# Tuning an antibody against a DUF1858 protein

The target is a DUF1858 domain-containing protein from Aquificaceae, or possibly one domain of it: MTTIKITDDILLKELFELFPEARDILKEHGYSKIVELDIEDVVVDKLSLKGFLRLAGVGEEEFGSVVREIQSLYNKKLEEL

The starting antibody Fv, with its heavy chain (HC) and light chain (LC) each numbered sequentially: VH: QVQLQESGPGLVAPSQSLSITCTVSGFLPSNDYDNWVRQPPGKGLEWLGMITTGGSTYYNSALKSRLSISKDNSKSQVFLKMNSLHTDDTARYYCARETELLFDYWGQGTTLTVSS VL: DIVLTQSPASLSASVGETVTITCRASGNVAKIFAWYQQKQGKSPQLLVYYGSHLADGVPSRFSGSGSGTQYSLKINSLQPEDFGSYYCQHDLGYIITFGGGTKLEIK

A model of the two together, with the target as the first chain:
Amino acid sequence: MTTIKITDDILLKELFELFPEARDILKEHGYSKIVELDIEDVVVDKLSLKGFLRLAGVGEEEFGSVVREIQSLYNKKLEEL
Amino acid sequence: QVQLQESGPGLVAPSQSLSITCTVSGFLPSNDYDNWVRQPPGKGLEWLGMITTGGSTYYNSALKSRLSISKDNSKSQVFLKMNSLHTDDTARYYCARETELLFDYWGQGTTLTVSS
Amino acid sequence: DIVLTQSPASLSASVGETVTITCRASGNVAKIFAWYQQKQGKSPQLLVYYGSHLADGVPSRFSGSGSGTQYSLKINSLQPEDFGSYYCQHDLGYIITFGGGTKLEIK
């Protein structure tokens, strides 16, 4: 089973194309406000995962934890296919 | 290293058209947007418009009828055209590259004087 | 469209003082908000992004704060190289707005 390594440098549009469910994960990390303010298109079009996490106020020491959560759920999705 | 440089005519008569070229060099992120900003002498910054990676354009609503932005990706050039010039268009014109919602890279700017 | 009201328009201060520049947005800008410094005769340079993050190479005497509609730039212990103009900026992706600017002059 081949998986792609997700890093915090990934563009959000690439992340959501690769793993659409990442959007729901990011809602727990401030993405709900992006949806509420109706600016999702801009954020997805212009920001990396790291850029979004900075905008959302997530501490840089927590970036690895968020990436590992996304990676883990992505790997589980691939195993179910 | 990313560098931007504007080139333009310097002096233009009223009612004529302006054409400015922004040449971009260096390594670039894949999701960059190019913007035009001007600054009249002694005054603030005024955003003119942008062109997206995919070629869509957006303009300052007050100037939209006179502006056209285009690009040539094979030459890494972005173009600003402005029609029907008047003396109020005298300014320094900058191109700036937007990455991650930020204007990280600015050219030196080129001065346009509109005078008869 | 979002309007940015920047104040003061000009400010005189001495080396070593602490100054604060403010910018109010006409609507919530969600910390998609930046500050730029422009020294006389030079291009603008990014100072602060996403409301509070310092750009690379910016001294720690600069700080940005704010959320929603109210944002501030603070310069502690003002240095001679800090004189120039400062602009707030907001970007909702496809419409960019600059504040009117603050000219910071040595007293």

All structures and binding outcomes here are computer predictions, with nothing measured in the lab.

1. The first variant pairs HC Asn31→Tyr with LC Tyr49→Val. In CDR-H1, the asparagine rests on target Leu11 and hydrogen-bonds to target Lys13 and the Asp45 backbone, while the framework tyrosine only grazes target Arg54. Computed binding goes down, and the starting design remains the baseline. The new ring lies against the target's Leu11, Lys13 and Glu14 and bonds to Glu14, but the old hydrogen bonds are gone. The valine has no lasting contact, and HC Glu98 stops packing against target Lys46. The added surface may not repay these losses.

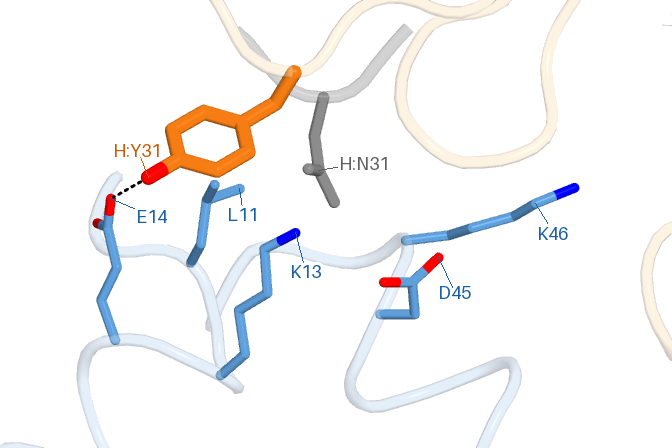
HC Asn31→Tyr near target Leu11, Lys13, Glu14 and Asp45, with the old side chain in gray, the new one in orange and target residues in blue. Here and below, any dashes link polar atoms that lie close in one sampled model; the text counts only contacts that most of the models share.

2. HC Asn31→Tyr now comes with LC Tyr49→Asp, Tyr50→Leu and Asp91→Tyr. LC Tyr50, in CDR-L2, covers the target's helical Gly51, Arg54 and Leu55, and LC Asp91, in CDR-L3, forms a salt bridge with target Lys46. The variant scores far below the baseline and is dropped. No reliable binding position emerges, so there are no new contacts to read. Losing both a broad ring and a charge partner is a plausible cause.

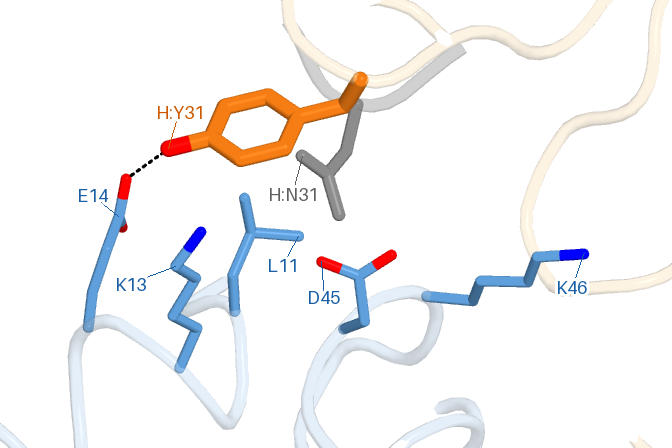
HC Asn31→Tyr with target Leu11, Lys13, Glu14, Asp45 and Lys46.

3. Next come HC Leu101→Phe and LC Tyr50→Asn. The CDR-H3 leucine sits against target Lys46 and Leu47, and the tyrosine spans target Gly51, Arg54 and Leu55. The pair is predicted to impair binding and is not kept. The phenylalanine reaches farther, adding target Val42 and Val43, but the asparagine holds only target Leu55. HC Asn31 also loses its bond to the target's Asp45 backbone, and HC Glu98 its packing on target Lys46. Shrinking LC 50 may cost more than the new ring earns, or that ring may be too rigid.

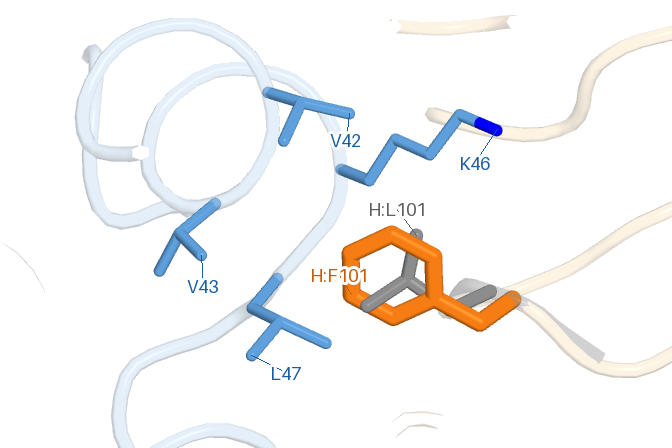
HC Leu101→Phe with target Val42, Val43, Lys46 and Leu47.

4. HC Leu101→Met replaces the same leucine on target Lys46 and Leu47, alongside LC Lys31→Asn, a CDR-L1 position that just brushes target Leu55. The modelled interaction gets stronger, and both swaps enter the baseline. Methionine extends to target Val42 and Val43 while keeping the leucine's contacts, and the asparagine remains peripheral. Phenylalanine reached the same residues, so reach alone is not enough. Methionine's flexibility or the intact LC Tyr50 may make the difference, and the LC 31 swap could also contribute.

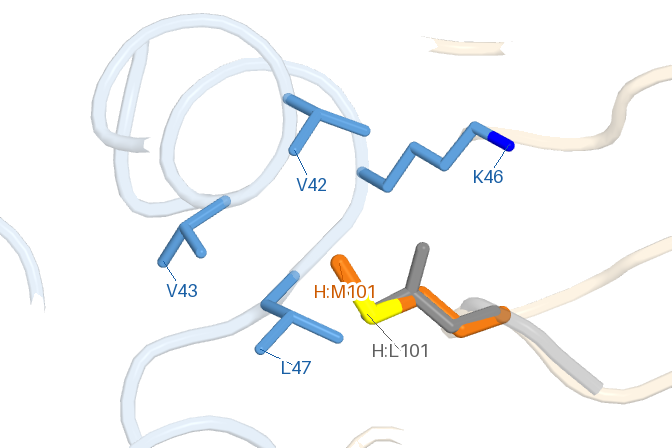
HC Leu101→Met with target Val42, Val43, Lys46 and Leu47.

5. This variant combines HC Glu98→Pro and LC Asn31→Leu. The CDR-H3 glutamate packs against target Lys46 and pairs with its charge, whereas the asparagine merely skims target Leu55. Computed binding falls sharply, so neither swap stays. The complex has no dependable predicted arrangement. Proline is the likelier culprit, since it removes the salt bridge and restricts the loop's backbone.

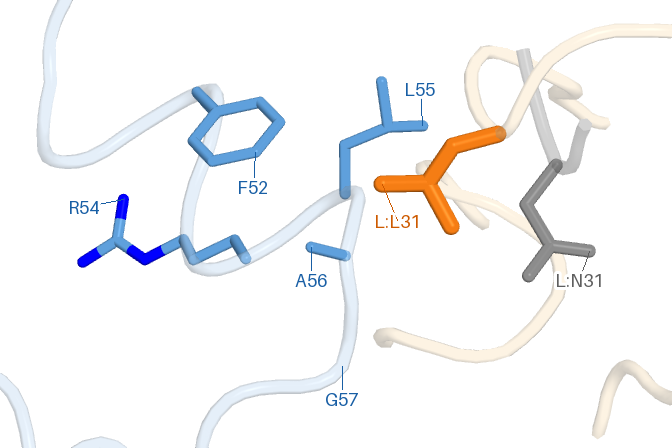
LC Asn31→Leu, overlaid on the earlier design's pose, near target Arg54, Leu55 and Ala56.

6. The swaps here are LC Tyr49→Trp, His53→Lys, Asp91→Asn and Tyr94→Lys. LC Tyr49 grazes target Arg54, CDR-L2's His53 leans on it, and LC Asp91 pairs with target Lys46. In CDR-L3, Tyr94 lies across target Val42, Asp45 and Lys46, hydrogen-bonding to Asp45 and the Asp41 backbone. The set is expected to hurt, and the baseline stands. The tryptophan gains contact with target Arg54, and LC Lys94 touches target Val42 and forms a salt bridge with Asp41. However, LC Lys53 and Asn91 hardly engage their partners, HC Met101 leaves target Val42, and LC Asn28 leaves target Leu37. A new salt bridge seems a poor trade for the acid and ring beside target Lys46, even with a new backbone bond to it from LC Gly93.

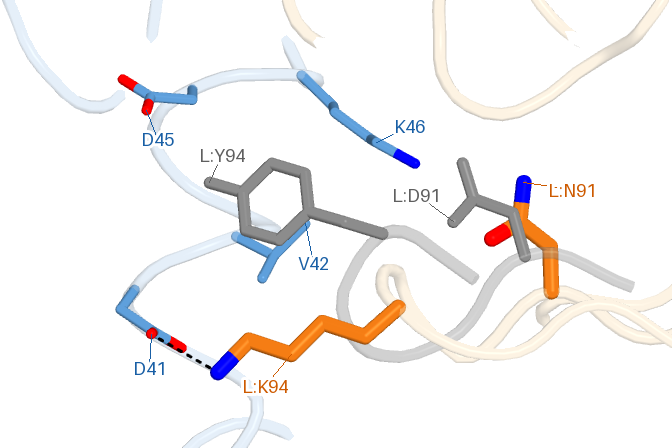
LC Tyr94→Lys and Asp91→Asn with target Asp41, Val42, Asp45 and Lys46.

7. Within CDR-L3, LC Leu92→Gln changes a residue resting on target Ile39, and LC Tyr94→Phe removes the hydroxyl from the ring that bonds to target Asp41 and Asp45. This variant scores above the baseline and replaces it. The glutamine makes no stable contact, while the phenylalanine packs along target Asp41, Val42, Asp45 and Lys46. LC Asn31 also picks up a hydrogen bond to the target's Leu55 backbone. The ring's fit against the helix may matter more than its hydrogen bonds, though the swaps are not tested separately.

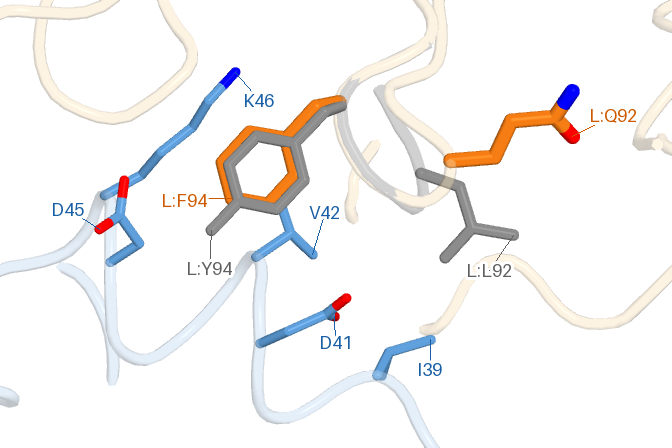
LC Tyr94→Phe and Leu92→Gln with target Ile39, Asp41, Val42, Asp45 and Lys46.

8. HC Thr52→Ser in CDR-H2 and LC Ser52→Asn in CDR-L2 join LC Asp91→Glu and Gln92→Val. Of the old residues, only the aspartate engages the target consistently, through its salt bridge to Lys46. Computed binding goes up, and all four swaps carry forward. The longer glutamate keeps the bridge and also packs against that lysine. The valine lightly touches target Ile39 and Val42, and both position 52 residues still lack steady contacts. HC Asn31 trades its bonds to target Lys13 and Asp45 for packing on Lys46, the HC Ser30 backbone now bonds to target Lys13, and HC Tyr33 loses a bond to the target's Asp45 backbone. A snugger enclosure of target Lys46 is a reasonable explanation, without singling out one swap.

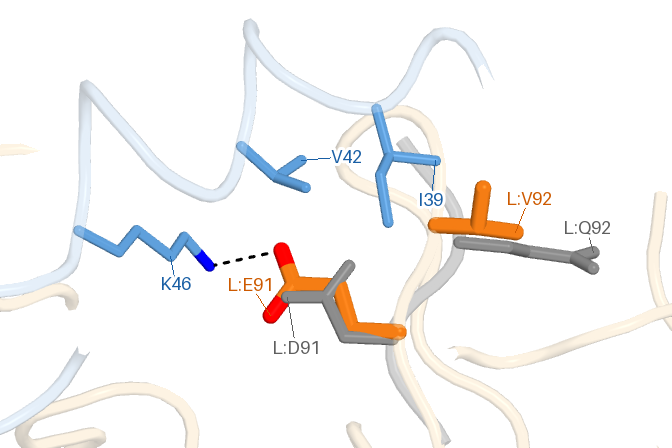
LC Asp91→Glu and Gln92→Val with target Ile39, Val42 and Lys46.

9. HC Glu100→Phe is tried with LC Ile32→Ser. This CDR-H3 glutamate lies on the target's loop at Leu47 and Ser48, hydrogen-bonding to the serine's side chain and backbone. The CDR-L1 isoleucine contacts target Leu55. The modelled interaction gets much weaker, and the variant is set aside. Its placement on the target is uncertain. Phenylalanine cannot supply the glutamate's hydrogen bonds, and serine offers little to a leucine, so both swaps may cost something.

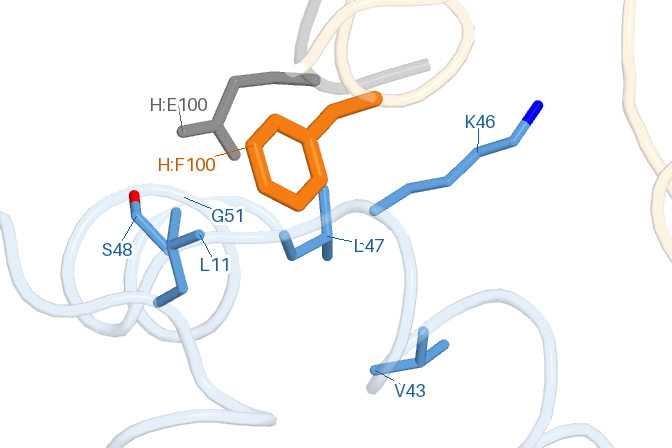
HC Glu100→Phe, overlaid on the earlier design's pose, near target Lys46, Leu47, Ser48 and Gly51.

10. HC Glu100→Phe, at the contact with target Leu47 and Ser48, is now paired with LC Asn31→Phe, at the edge of target Leu55. The result scores well below the baseline and is discarded. The antibody docks differently: HC Phe100 meets target Lys33, Ile34, Phe52, Leu55 and Ala56, with a backbone bond to Leu55, while LC Phe31 takes over target Val42, Lys46 and Leu47. The rings find plenty to touch, but apparently at the expense of the original polar network.

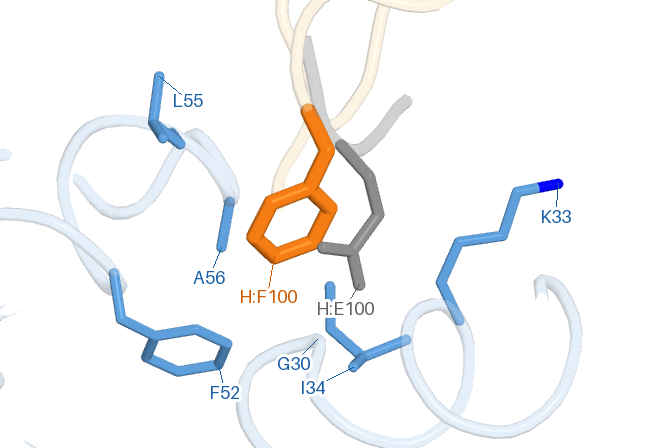
HC Glu100→Phe, with the old binder overlaid on the new pose, near target Lys33, Ile34, Phe52, Leu55 and Ala56.

11. This variant carries HC Met101→Glu and LC Tyr50→Val, His53→Asp and Phe94→Glu. The methionine covers target Val42, Lys46 and Leu47, and the tyrosine target Gly51, Arg54 and Leu55. The histidine now bonds to the target's Arg54 backbone, and the phenylalanine lines the target helix from Asp41 to Lys46. The swaps are predicted to impair binding severely, and none is kept. No convincing complex forms in the model. Much of the nonpolar packing surface is removed, and an acid at LC 94 would probably be repelled by target Asp41 and Asp45.

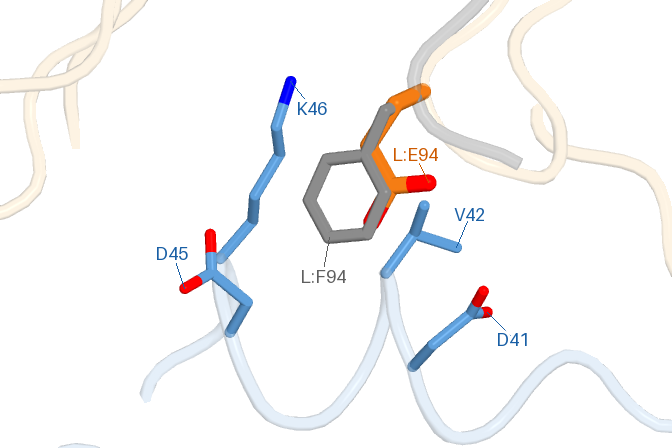
LC Phe94→Glu, overlaid on the earlier design's pose, with target Asp41, Val42, Asp45 and Lys46.

12. HC Tyr33→Gln alters a CDR-H1 ring that packs on target Asp45 and Lys46 and hydrogen-bonds to Asp45. HC Met101→Ala shortens the side chain on target Val42, Lys46 and Leu47. Computed binding goes down, leaving the baseline unchanged. The glutamine retains only target Lys46, and the alanine scarcely reaches target Lys46 and Leu47. HC Ser30 lets go of target Lys13, and HC Asn31 of target Lys46. The light chain gains contacts with target Ile39 and Val42, but these seem unable to make up for a looser center.

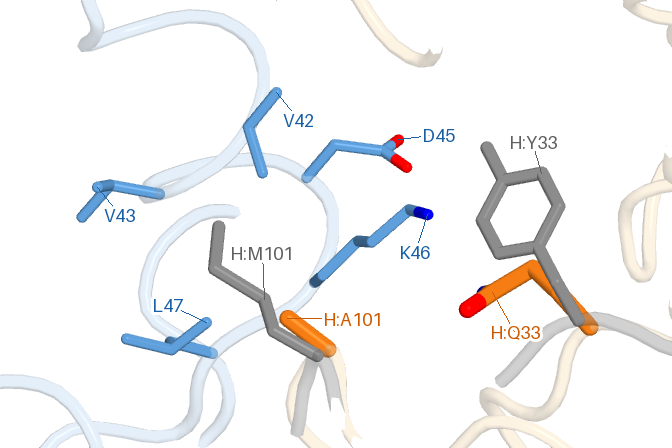
HC Met101→Ala and Tyr33→Gln with target Val42, Val43, Asp45, Lys46 and Leu47.

13. LC His53→Asn and Gly93→Ser change the hydrogen-bond partner of the target's Arg54 backbone and a CDR-L3 glycine that skirts target Asp41 and Val42. Together they are expected to hurt a great deal, and are dropped. The model gives no trustworthy docking, and the modest old contacts do not explain so large a fall. One possibility is that CDR-L3 needs a backbone shape that glycine adopts more easily.

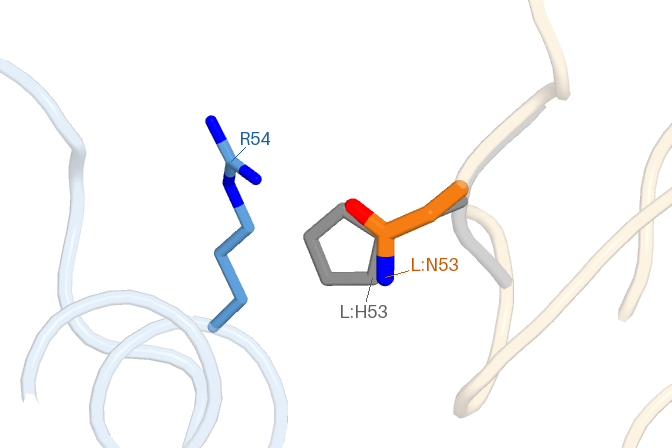
LC His53→Asn, overlaid on the earlier design's pose, beside target Arg54.

14. HC Asn31→Leu, Tyr33→Glu and Glu98→Tyr come with LC Phe94→Tyr. All four old residues touch target Lys46: the asparagine bonds to its backbone and also meets target Leu11, the glutamate pairs with its charge, and both rings also contact target Asp45. The variant scores far below the baseline and goes no further. HC Glu33 forms its own salt bridge to target Lys46 but sits close to the like-charged Asp45, and HC Tyr98 only grazes the lysine. HC Leu31 packs on target Leu11, Lys46 and Leu47 without a hydrogen bond. LC Tyr94 regains its bond to target Asp45, while bonds to target Lys13 and Arg54 disappear elsewhere. Moving the acid from HC 98 to HC 33 probably brings repulsion along with the attraction.

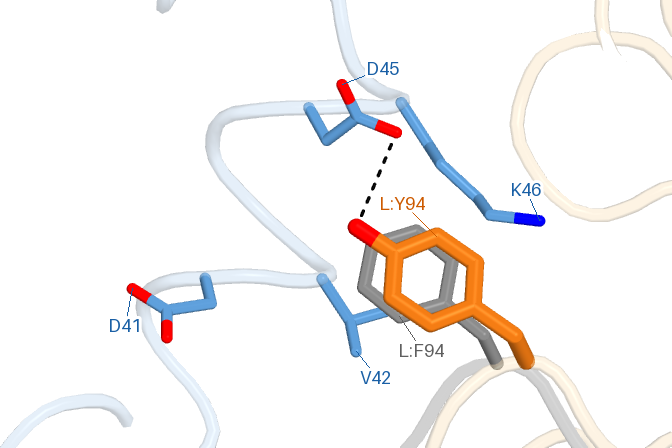
LC Phe94→Tyr with target Asp41, Val42, Asp45 and Lys46.

15. HC Ser30→Tyr, in CDR-H1 where the backbone bonds to target Lys13, accompanies HC Glu100→Phe at target Leu47 and Ser48. Computed binding drops steeply, and the baseline stays. No binding position is predicted with confidence. Phenylalanine at HC 100 has now fared badly with three different partner swaps, which strongly suggests that the glutamate's bonds to target Ser48 matter, although it is never changed alone.

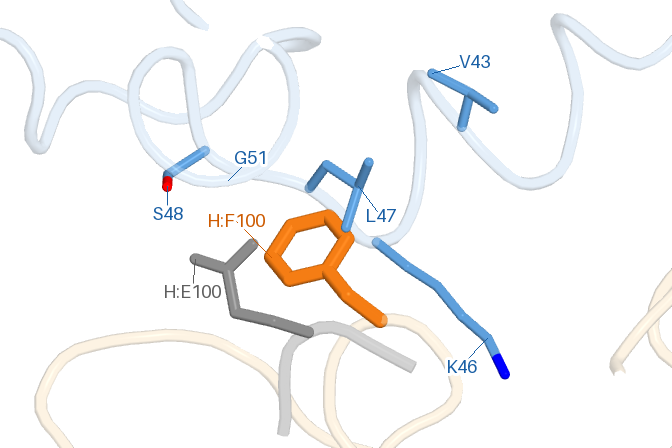
HC Glu100→Phe, overlaid on the earlier design's pose, with target Val43, Lys46, Leu47 and Ser48.

16. LC Asn28→His changes a CDR-L1 residue resting on target Leu37, and LC Tyr49→Leu changes the framework ring at the fringe of target Arg54. The modelled interaction becomes far weaker, and the swaps are not adopted. Neither new residue keeps a steady contact, the antibody shifts, and LC Tyr50 slips off target Gly51. These edge positions may help align the light chain. Every variant that replaces LC Tyr49 scores lower, though always with other swaps present.

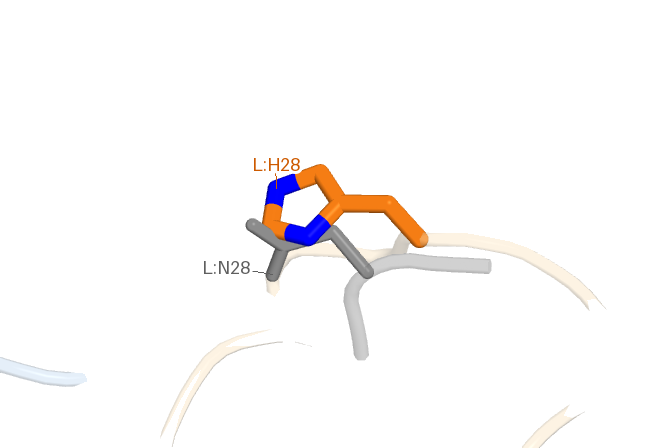
LC Asn28→His, with the old binder overlaid on the new pose and no target residue near enough to draw.

The best design overall is variant 8, which scores far above the start and has a confidently predicted interface. It carries HC Thr52→Ser and Leu101→Met, plus LC Lys31→Asn, Ser52→Asn, Asp91→Glu, Leu92→Val and Tyr94→Phe.

Its sequence is: VH: QVQLQESGPGLVAPSQSLSITCTVSGFLPSNDYDNWVRQPPGKGLEWLGMISTGGSTYYNSALKSRLSISKDNSKSQVFLKMNSLHTDDTARYYCARETEMLFDYWGQGTTLTVSS VL: DIVLTQSPASLSASVGETVTITCRASGNVANIFAWYQQKQGKSPQLLVYYGNHLADGVPSRFSGSGSGTQYSLKINSLQPEDFGSYYCQHEVGFIITFGGGTKLEIK

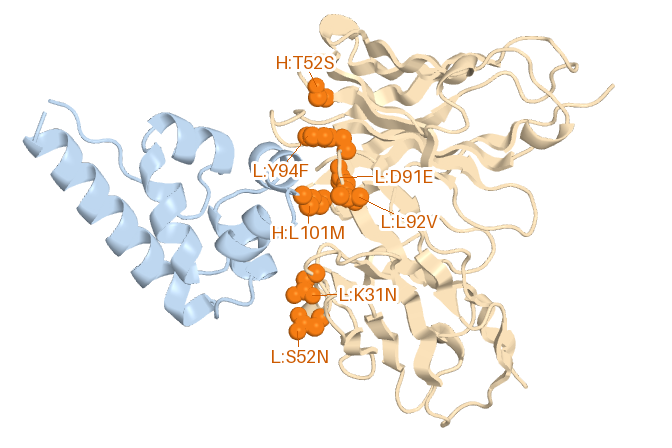
The whole final complex, with the target in pale blue, the binder in pale orange and side chains that differ from the start as orange spheres.

The predictions favor a binder built around target Lys46. Glutamates at HC 98 and LC 91 meet its charge, while HC Asn31, Tyr33, Met50 and Met101 and LC Phe94 enclose its side chain. The neighboring surface appears to suit a flexible nonpolar residue at HC 101, against target Val42 and Leu47, and an aromatic ring at LC 94, along target Asp41, Val42 and Asp45. On the flanks, the favored design keeps HC Glu100 to hydrogen-bond with target Ser48, LC Tyr50 to cover target Gly51, Arg54 and Leu55, and LC Ile32 against that same leucine.

The predictions disfavor removing the acids around target Lys46, adding acids near target Asp41 or Asp45, putting phenylalanine at HC 100, and shrinking HC 33, HC 101 or LC 50. They also suggest caution with LC Asn28, Tyr49, His53 and Gly93, despite their small footprints. Since every variant combines swaps, these preferences are inferences, but the predicted gains come from mostly conservative changes that leave the core charge pairs intact.